A methionine, set in a helix among charged neighbours, marks the binding site on this CsbD-like domain-containing protein from Chloroflexota. Every structure and outcome here is computed, and none rests on a binding measurement.

Target sequence: MDPTKDILQGKWPELKGQVQQKWGKLTDEDIARLSGKAEEFANLLQQRYRYGRVEADMEIRNWLRHPGKERAKA

Starting antibody Fv, the first running best: VH: QVQLQQSDAELVKPGASVKISCKASGYTFTYTFMHWAKQKPEQGLEWIGYIYVPSDEIKYNEKFKGKATLTADKSSSTAYMQLNSLTSEDSAVYFCKRVYFEHWGQGTTLTVSS VL: DIQMTQSPASLSVSVGETVTITCRASENIDGLLAWYQQKQGKSPQLLVYAADTLYDGVPSRFSGSGSGTQYSLKINSLQSEDFGSYYCQHQDPYSHTFGGGTRLEIK

Modelled complex:
């Protein structure tokens, strides 16, 4: 059981507006395509930021722990 | 693919300083953290600190403040750790590592001889 | 800072046995825990991340579990290549706390 998936899915409308605060390279079109599924989000991060799978998974999990407090990307 | 290549083993005298390098390849060095850890023979791992390469923000484990100095050179994709005022307690293997630990440097052995 | 208490410190077992190593965090870490294997003279190698996600290429006889403050690594049907040291670590990008380690030896 993965509470990260439940949180992301259940709170996606609220979280959606905060994504670009951390990941400025993601476009409005990128964000609009996400449905709150962790796998989709991880895939997108791998594509735009050249993350490995572990890195993408952990960035999402750490972000969900403290949304809006993560460091902005350059 | 991702590689962290550390500088060679060092044998130094007490009171000296040493600068260990960690050259990154296979990922975007300037987008993330570089962490460092210490491991004495037959002992566990100790976290030393990180440098967040995008901003040069540095955080040290309190135990290592004043002992370690972390820097990064963005143009060469290389992180550095300088250790000052060396004593035999600093003899250890030092690792650089990515933030989420699937990739570690090979380790740099430091021996401080009396 | 969060402390990780790992047990046992060492274990002497035979090939084919099942082993469980535990790690207790001083406060809730929300499943942000990794397990590593380290062979003598080598750097640590990731086995499990996010408490229960098996890293690619790691044999399925390894599994992680736990939540809150209590976490475990299980090795089913131990193989000769599994002997070495094991560490847990809190996966916080701003602070890395390691467990004290478990040395797994051939009986």
């Amino acid at each position: 059981m993965d509470p990260t998936k439940d949180i992301l899915q259940g709170k996606w409308p609220e979280l959606k507006g905060q994504v670009q605060q951390k990941w400025g390279k993601l476009t409005d079109e990128d964000i609009a395509r996400l449905s709150g599924k962790a796998e989709e989000f991880a895939n997108l991060l791998q594509q735009r930021y050249r993350y490995g799978r572990v890195e993408a998974d952990m960035e999402i999990r750490n972000w969900l722990r403290h949304p809006g407090k993560e460091r902005a990307k350059a | 693919q991702v590689q962290l290549q550390q500088s060679d083993a060092e044998l130094v005298k007490p009171g000296a300083s040493v600068k260990i390098s960690c050259k990154a390849s296979g990922y975007t060095f300037t987008y993330t953290f570089m962490h460092w850890a210490k491991q004495k023979p037959e002992q566990g791992l100790e976290w030393i600190g990180y440098i967040y390469v995008p901003s040069d923000e540095i955080k040290y484990n309190e135990k290592f403040k004043g002992k370690a100095t972390l820097t990064a050179d963005k143009s060469s994709s290389t992180a550095y750790m300088q250790l000052n005022s060396l004593t035999s307690e600093d003899s250890a293997v030092y690792f650089c590592k990515r933030v989420y630990f699937e990739h570690w440097g090979q380790g740099t052995t430091l021996t401080v001889s009396s | 800072d969060i402390q990780m208490t790992q047990s046992p410190a060492s274990l002497s077992v035979s090939v084919g046995e099942t082993v469980t190593i535990t790690c207790r965090a001083s406060e809730n870490i929300d499943g942000l825990l990794a397990w590593y294997q380290q062979k003598q003279g080598k750097s640590p190698q990731l086995l499990v991340y996010a408490a229960d996600t098996l890293y690619d290429g790691v044999p399925s006889r390894f599994s992680g579990s736990g939540s809150g403050t209590q976490y475990s690594l299980k090795i089913n049907s131990l193989q000769s290549e599994d002997f070495g040291s094991y560490y847990c670590q809190h996966q916080d990008p701003y602070s890395h706390t390691f467990g004290g380690g478990t040395r797994l030896e051939i009986k």

H: and L: mark the antibody's heavy and light chains, each numbered sequentially. Residues without a prefix belong to the target.

## Mutant 1

Problem: H:Tyr100 packs against Glu55, Met58 and Glu59 and hydrogen-bonds to Asn62, while L:Ile29 grazes Arg65 and L:Asp52 grazes Met1. What do H:Tyr100Arg, L:Ile29Phe and L:Asp52Asn do?

Solution: The mutant ranks far worse, with no reliable pose. Arginine might complement the glutamates, but losing the ring over Met58 plausibly costs more.

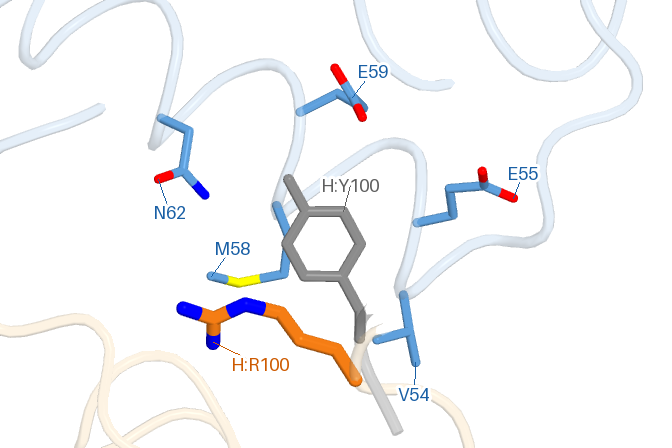
H:Tyr100Arg overlaid on the earlier pose near Glu55, Met58 and Glu59, with the old side chain gray, the new one orange and target residues blue. Throughout, dashed lines are the polar contacts of just the one model drawn; the description keeps to bonds found in a majority of the models.

## Mutant 2

Problem: L:Tyr55 lies against Val54, L:Tyr94 hydrogen-bonds to Arg71, and L:Ile29 brushes Arg65. How do L:Ile29Thr, L:Tyr55Asp and L:Tyr94Glu fare?

Solution: Predicted affinity is far lower, and no convincing complex forms. Aspartate is a poor partner for hydrophobic Val54, which may explain part of the loss.

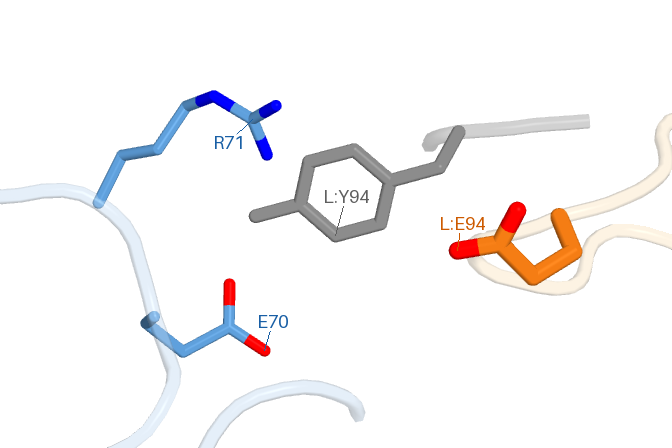
L:Tyr94Glu overlaid on the earlier pose near Glu70 and Arg71.

## Mutant 3

Problem: Framework residue L:Tyr49 covers Val54, Asp57 and Met58 and hydrogen-bonds to Asp57. L:Gln91 rests on Met58, and L:Ile29 skims Arg65. What follows from L:Ile29Lys, L:Tyr49Trp and L:Gln91Phe?

Solution: The predicted effect is strongly negative, leaving the pose uncertain. Larger rings may crowd Met58, and tryptophan lacks tyrosine's hydroxyl. L:Ile29 changes in all three mutants so far, so it is also a suspect.

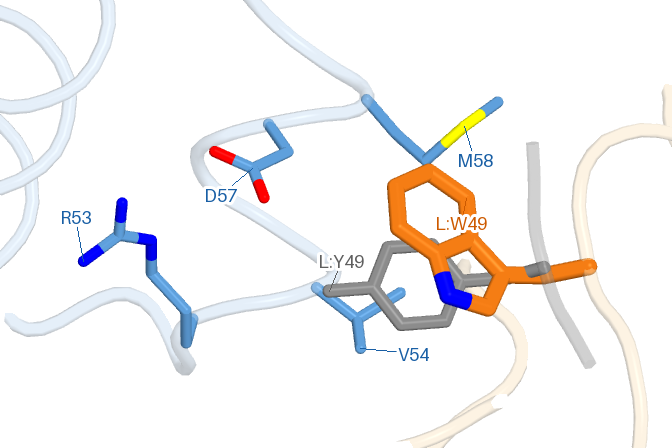
L:Tyr49Trp beside Val54, Asp57 and Met58.

## Mutant 4

Problem: H:Tyr31 packs against and hydrogen-bonds to Lys25, and L:Tyr94 hydrogen-bonds to Arg71. What happens with H:Tyr31Leu and L:Tyr94Val?

Solution: The rank is essentially unchanged, and the starting design stays. Leucine only grazes Lys25 and Lys73, valine only grazes Arg71, and the L:Asn28 backbone gains a hydrogen bond to Arg65. The lost bonds appear dispensable, or are offset by the new one.

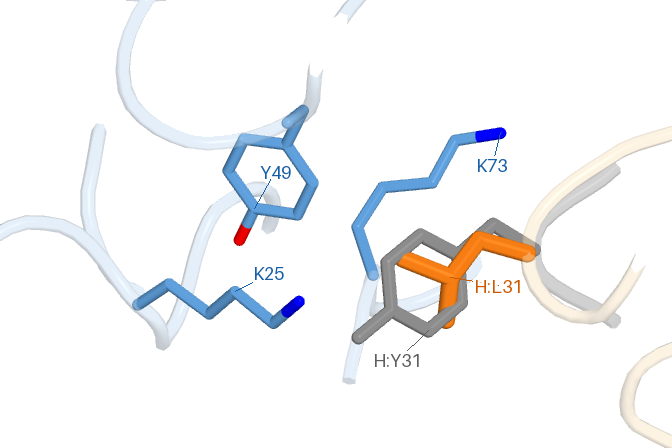
H:Tyr31Leu near Lys25 and Lys73.

## Mutant 5

Problem: H:Glu102 touches Val54, L:Asp30 forms a salt bridge with Arg65, and L:Leu32 nestles against Met58, Arg61 and Arg65. Where do H:Glu102Gly, L:Asp30Thr and L:Leu32Arg lead?

Solution: This combination ranks much worse and has no dependable pose. Removing an acid and adding a positive charge beside two target arginines probably causes repulsion, while glycine offers Val54 no side chain.

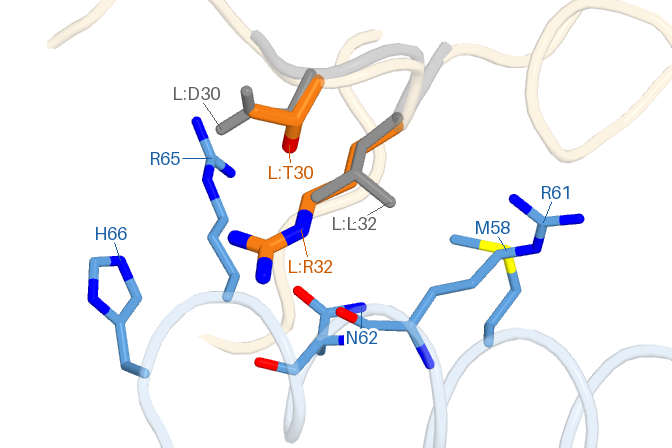
L:Leu32Arg and L:Asp30Thr overlaid on the earlier pose near Met58, Arg61 and Arg65.

## Mutant 6

Problem: H:Tyr100 and L:Leu32 both contact Met58, and H:Glu57 forms a salt bridge with Arg71. What comes of H:Glu57Asp, H:Tyr100Trp and L:Leu32Phe?

Solution: Predicted affinity is higher, and all three mutations enter the running best. Tryptophan packs against Glu55, Met58 and Asn62 and hydrogen-bonds to Glu59. Phenylalanine keeps leucine's contacts and adds Asn62, while the shorter aspartate gives up the salt bridge. Broader rings probably cover the helix more fully, though no mutation is tested alone.

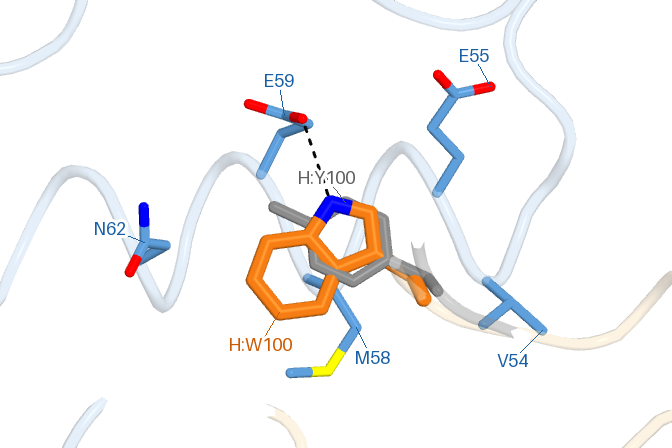
H:Tyr100Trp with Glu55, Met58, Glu59 and Asn62.

## Mutant 7

Problem: H:Arg98 forms a salt bridge with Glu55, L:Tyr49 hydrogen-bonds to Asp57, and both L:Tyr49 and L:Tyr55 cover Val54. What is the effect of H:Arg98Leu, L:Tyr49Thr and L:Tyr55Arg?

Solution: The predicted effect is sharply negative, with no trustworthy pose. Glu55 loses its charge partner just as Val54 loses its aromatic cover, and either could be responsible.

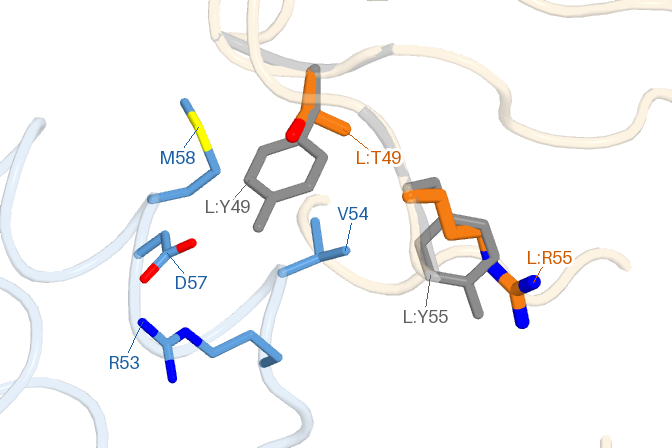
L:Tyr49Thr and L:Tyr55Arg overlaid on the earlier pose near Val54, Asp57 and Met58.

## Mutant 8

Problem: H:Tyr31 now skims Lys73 and Ala74, H:Tyr52 leans on Arg71, and L:Phe32 spans Met58, Arg61, Asn62 and Arg65. How do H:Tyr31Phe, H:Tyr52Lys and L:Phe32Ile compare?

Solution: They rank worse. H:Phe31 makes no lasting contact, lysine brings a like charge near Arg71, and isoleucine misses Asn62. L:Gln91 also leaves Met58, although H:Tyr27 gains packing against Arg50. Repulsion and thinner packing are both plausible causes.

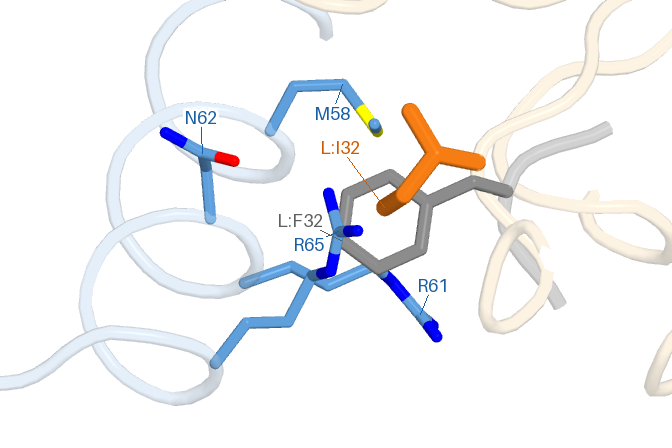
L:Phe32Ile with Met58, Arg61, Asn62 and Arg65.

## Mutant 9

Problem: H:Tyr52 packs against Arg71, which H:Asp57 hardly reaches. What do H:Tyr52Asn and H:Asp57Glu bring?

Solution: Predicted affinity is about level, so neither is kept. Glutamate restores the Arg71 salt bridge, asparagine gives up most of the packing there, and L:Asp30 settles against Arg65. The changes may cancel, or Arg71 may matter little.

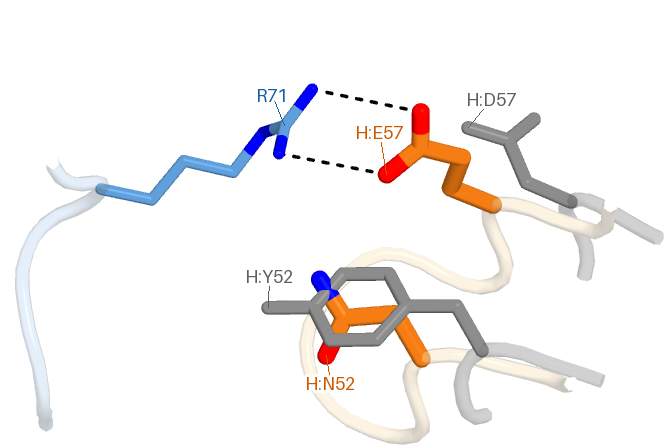
H:Tyr52Asn and H:Asp57Glu beside Arg71.

## Mutant 10

Problem: H:Ser55 brushes Arg71, and L:Tyr49 sits over Val54, Asp57 and Met58. What results from H:Ser55Asp and L:Tyr49Arg?

Solution: The pair ranks far worse, without a credible pose. Arginine could in principle pair with Asp57, but probably cannot reproduce tyrosine's fit. Every replacement of L:Tyr49 so far fares this poorly, though always alongside other mutations.

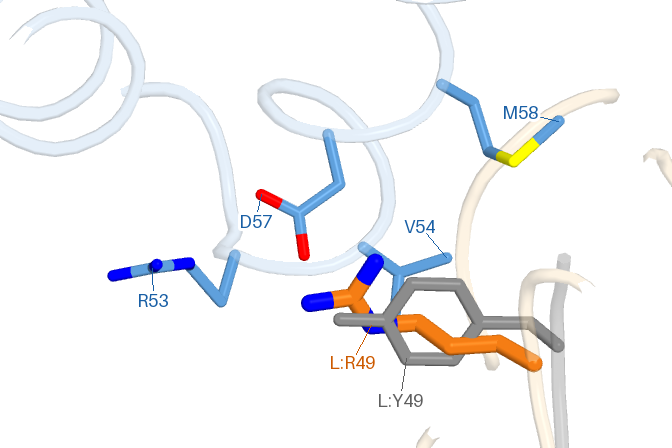
L:Tyr49Arg overlaid on the earlier pose near Arg53, Val54, Asp57 and Met58.

## Mutant 11

Problem: H:Glu102 rests on Val54, and L:Ala50 lightly touches Met58 and Arg61. How do H:Glu102Ile and L:Ala50Phe perform?

Solution: The predicted effect is negative. Isoleucine still meets Val54, and phenylalanine packs against Asp2, Met58 and Arg61, but L:Tyr49 stops packing against Asp57. The new ring may gain its contacts at its neighbour's expense.

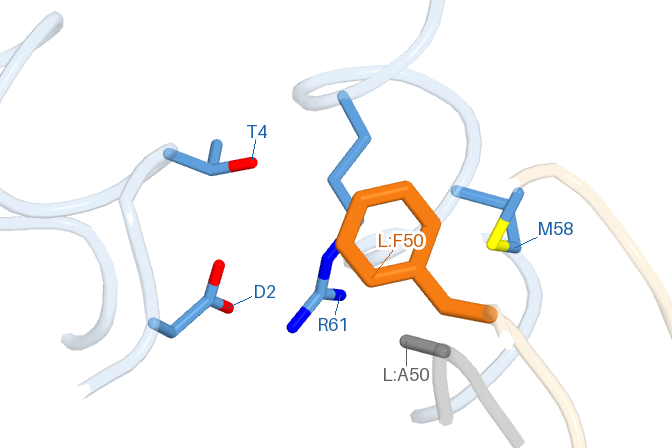
L:Ala50Phe among Asp2, Met58 and Arg61.

## Mutant 12

Problem: H:Glu102 contacts Val54, while L:Gly31 grazes Arg61. What changes with H:Glu102Asn and L:Gly31Arg?

Solution: Predicted affinity is lower. Asparagine keeps the Val54 contact, and arginine merely skims Met1. L:Asp92 gains a salt bridge with Arg65, while L:Gln91 leaves Met58. The contacts give no clear explanation, though both mutations make the binder more positive near an arginine-rich helix.

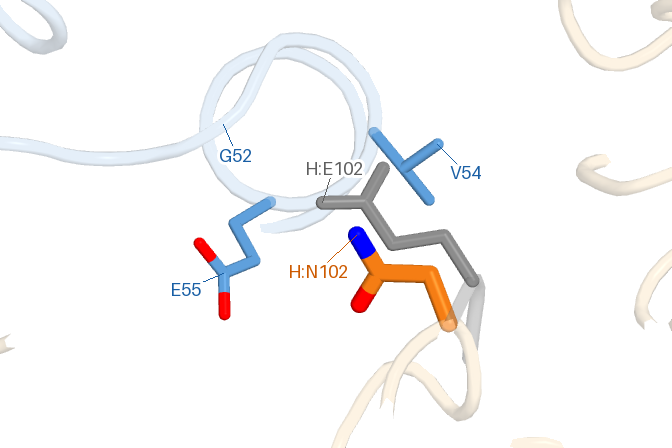
H:Glu102Asn near Val54 and Glu55.

## Mutant 13

Problem: H:Tyr31 brushes Lys73 and Ala74, while L:Thr53 and L:Asp92 have no lasting target contact. What do H:Tyr31Lys, L:Thr53Glu and L:Asp92Tyr do?

Solution: The mutant ranks better and becomes the running best. Glutamate forms salt bridges with Lys5 and Arg61 despite lying near Asp2, tyrosine packs against Arg65, and lysine finds no steady partner. H:Phe101 gains contact with Met58 as L:Gln91 loses it. The light-chain additions probably help by engaging basic residues, but their shares cannot be separated.

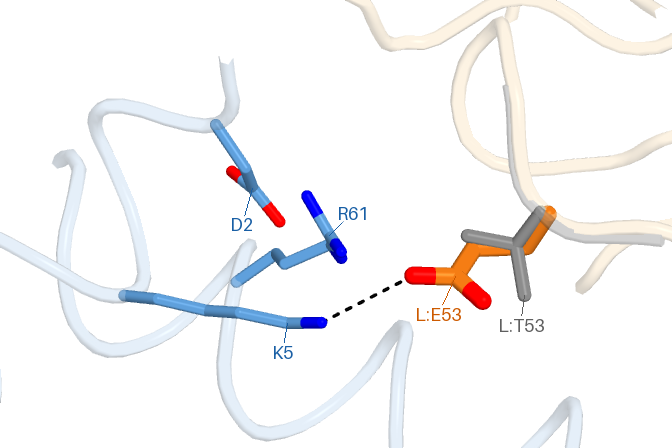
L:Thr53Glu with Asp2, Lys5 and Arg61.

## Mutant 14

Problem: L:Ala50 now packs against Arg61, and L:Tyr94 skims Asn62 and Glu70. What follows from L:Ala50Val and L:Tyr94Ser?

Solution: Predicted affinity is much lower, and the pose becomes unreliable. Mutant 4 tolerates losing L:Tyr94, which casts suspicion on L:Val50. The larger phenylalanine retains a pose in mutant 11, so valine's branching next to the backbone may matter more than its size.

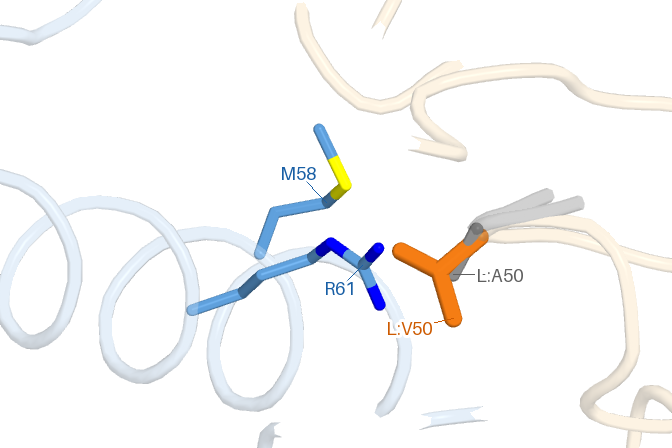
L:Ala50Val beside Met58 and Arg61.

## Mutant 15

Problem: Neither L:Asp52 nor L:Gln91 now touches the target consistently. How do L:Asp52Ser and L:Gln91Gly fare?

Solution: The predicted effect is positive, and both are carried forward. Neither new residue makes steady contact, so the contacts do not explain the gain. An indirect effect on loop shape is possible.

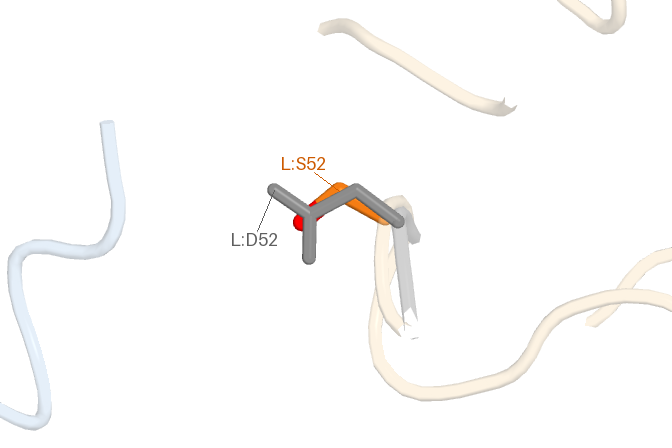
L:Asp52Ser, with no target residue close enough to be drawn.

## The overall best

Mutant 15 is the overall best, ranking far better than the start with a confidently predicted interface. It carries H:Tyr31Lys, H:Glu57Asp, H:Tyr100Trp, L:Leu32Phe, L:Asp52Ser, L:Thr53Glu, L:Gln91Gly and L:Asp92Tyr.

Final sequence: VH: QVQLQQSDAELVKPGASVKISCKASGYTFTKTFMHWAKQKPEQGLEWIGYIYVPSDDIKYNEKFKGKATLTADKSSSTAYMQLNSLTSEDSAVYFCKRVWFEHWGQGTTLTVSS VL: DIQMTQSPASLSVSVGETVTITCRASENIDGFLAWYQQKQGKSPQLLVYAASELYDGVPSRFSGSGSGTQYSLKINSLQSEDFGSYYCQHGYPYSHTFGGGTRLEIK

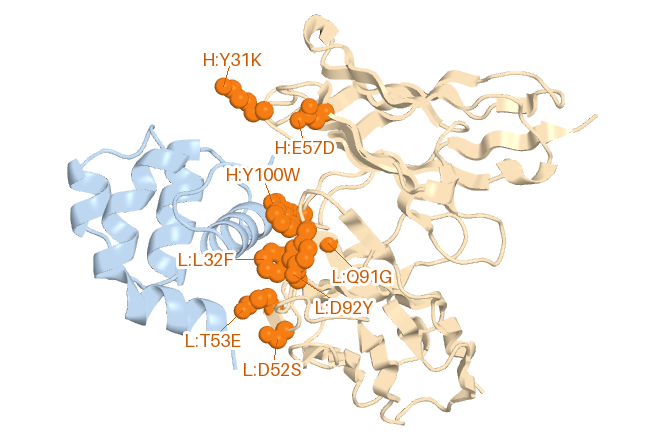
The whole final complex, with the target pale blue, the binder pale orange and side chains that differ from the start as orange spheres.

## What the target wants

The predictions favor aromatic cover over the helix from Val54 to Arg65. H:Trp100, H:Phe101, L:Phe32 and L:Tyr49 surround Met58, while L:Tyr49, L:Tyr55, L:Leu46 and H:Glu102 enclose Val54. L:Tyr92 lies against Arg65, L:Pro93 against Asn62, and small L:Ala50 against Arg61.

Around this core they favor matched polar partners: H:Arg98 for Glu55, L:Glu53 for Lys5 and Arg61, and hydrogen bonds from L:Tyr49 to Asp57 and H:Trp100 to Glu59. Contacts with Lys25 and Arg71 appear optional.

They disfavor replacing the core tyrosines with charged residues, adding positive charge beside the target's arginines, enlarging L:Ala50, and changing L:Ile29, L:Tyr49 or H:Glu102. Because every mutant combines mutations, each of these preferences remains an inference.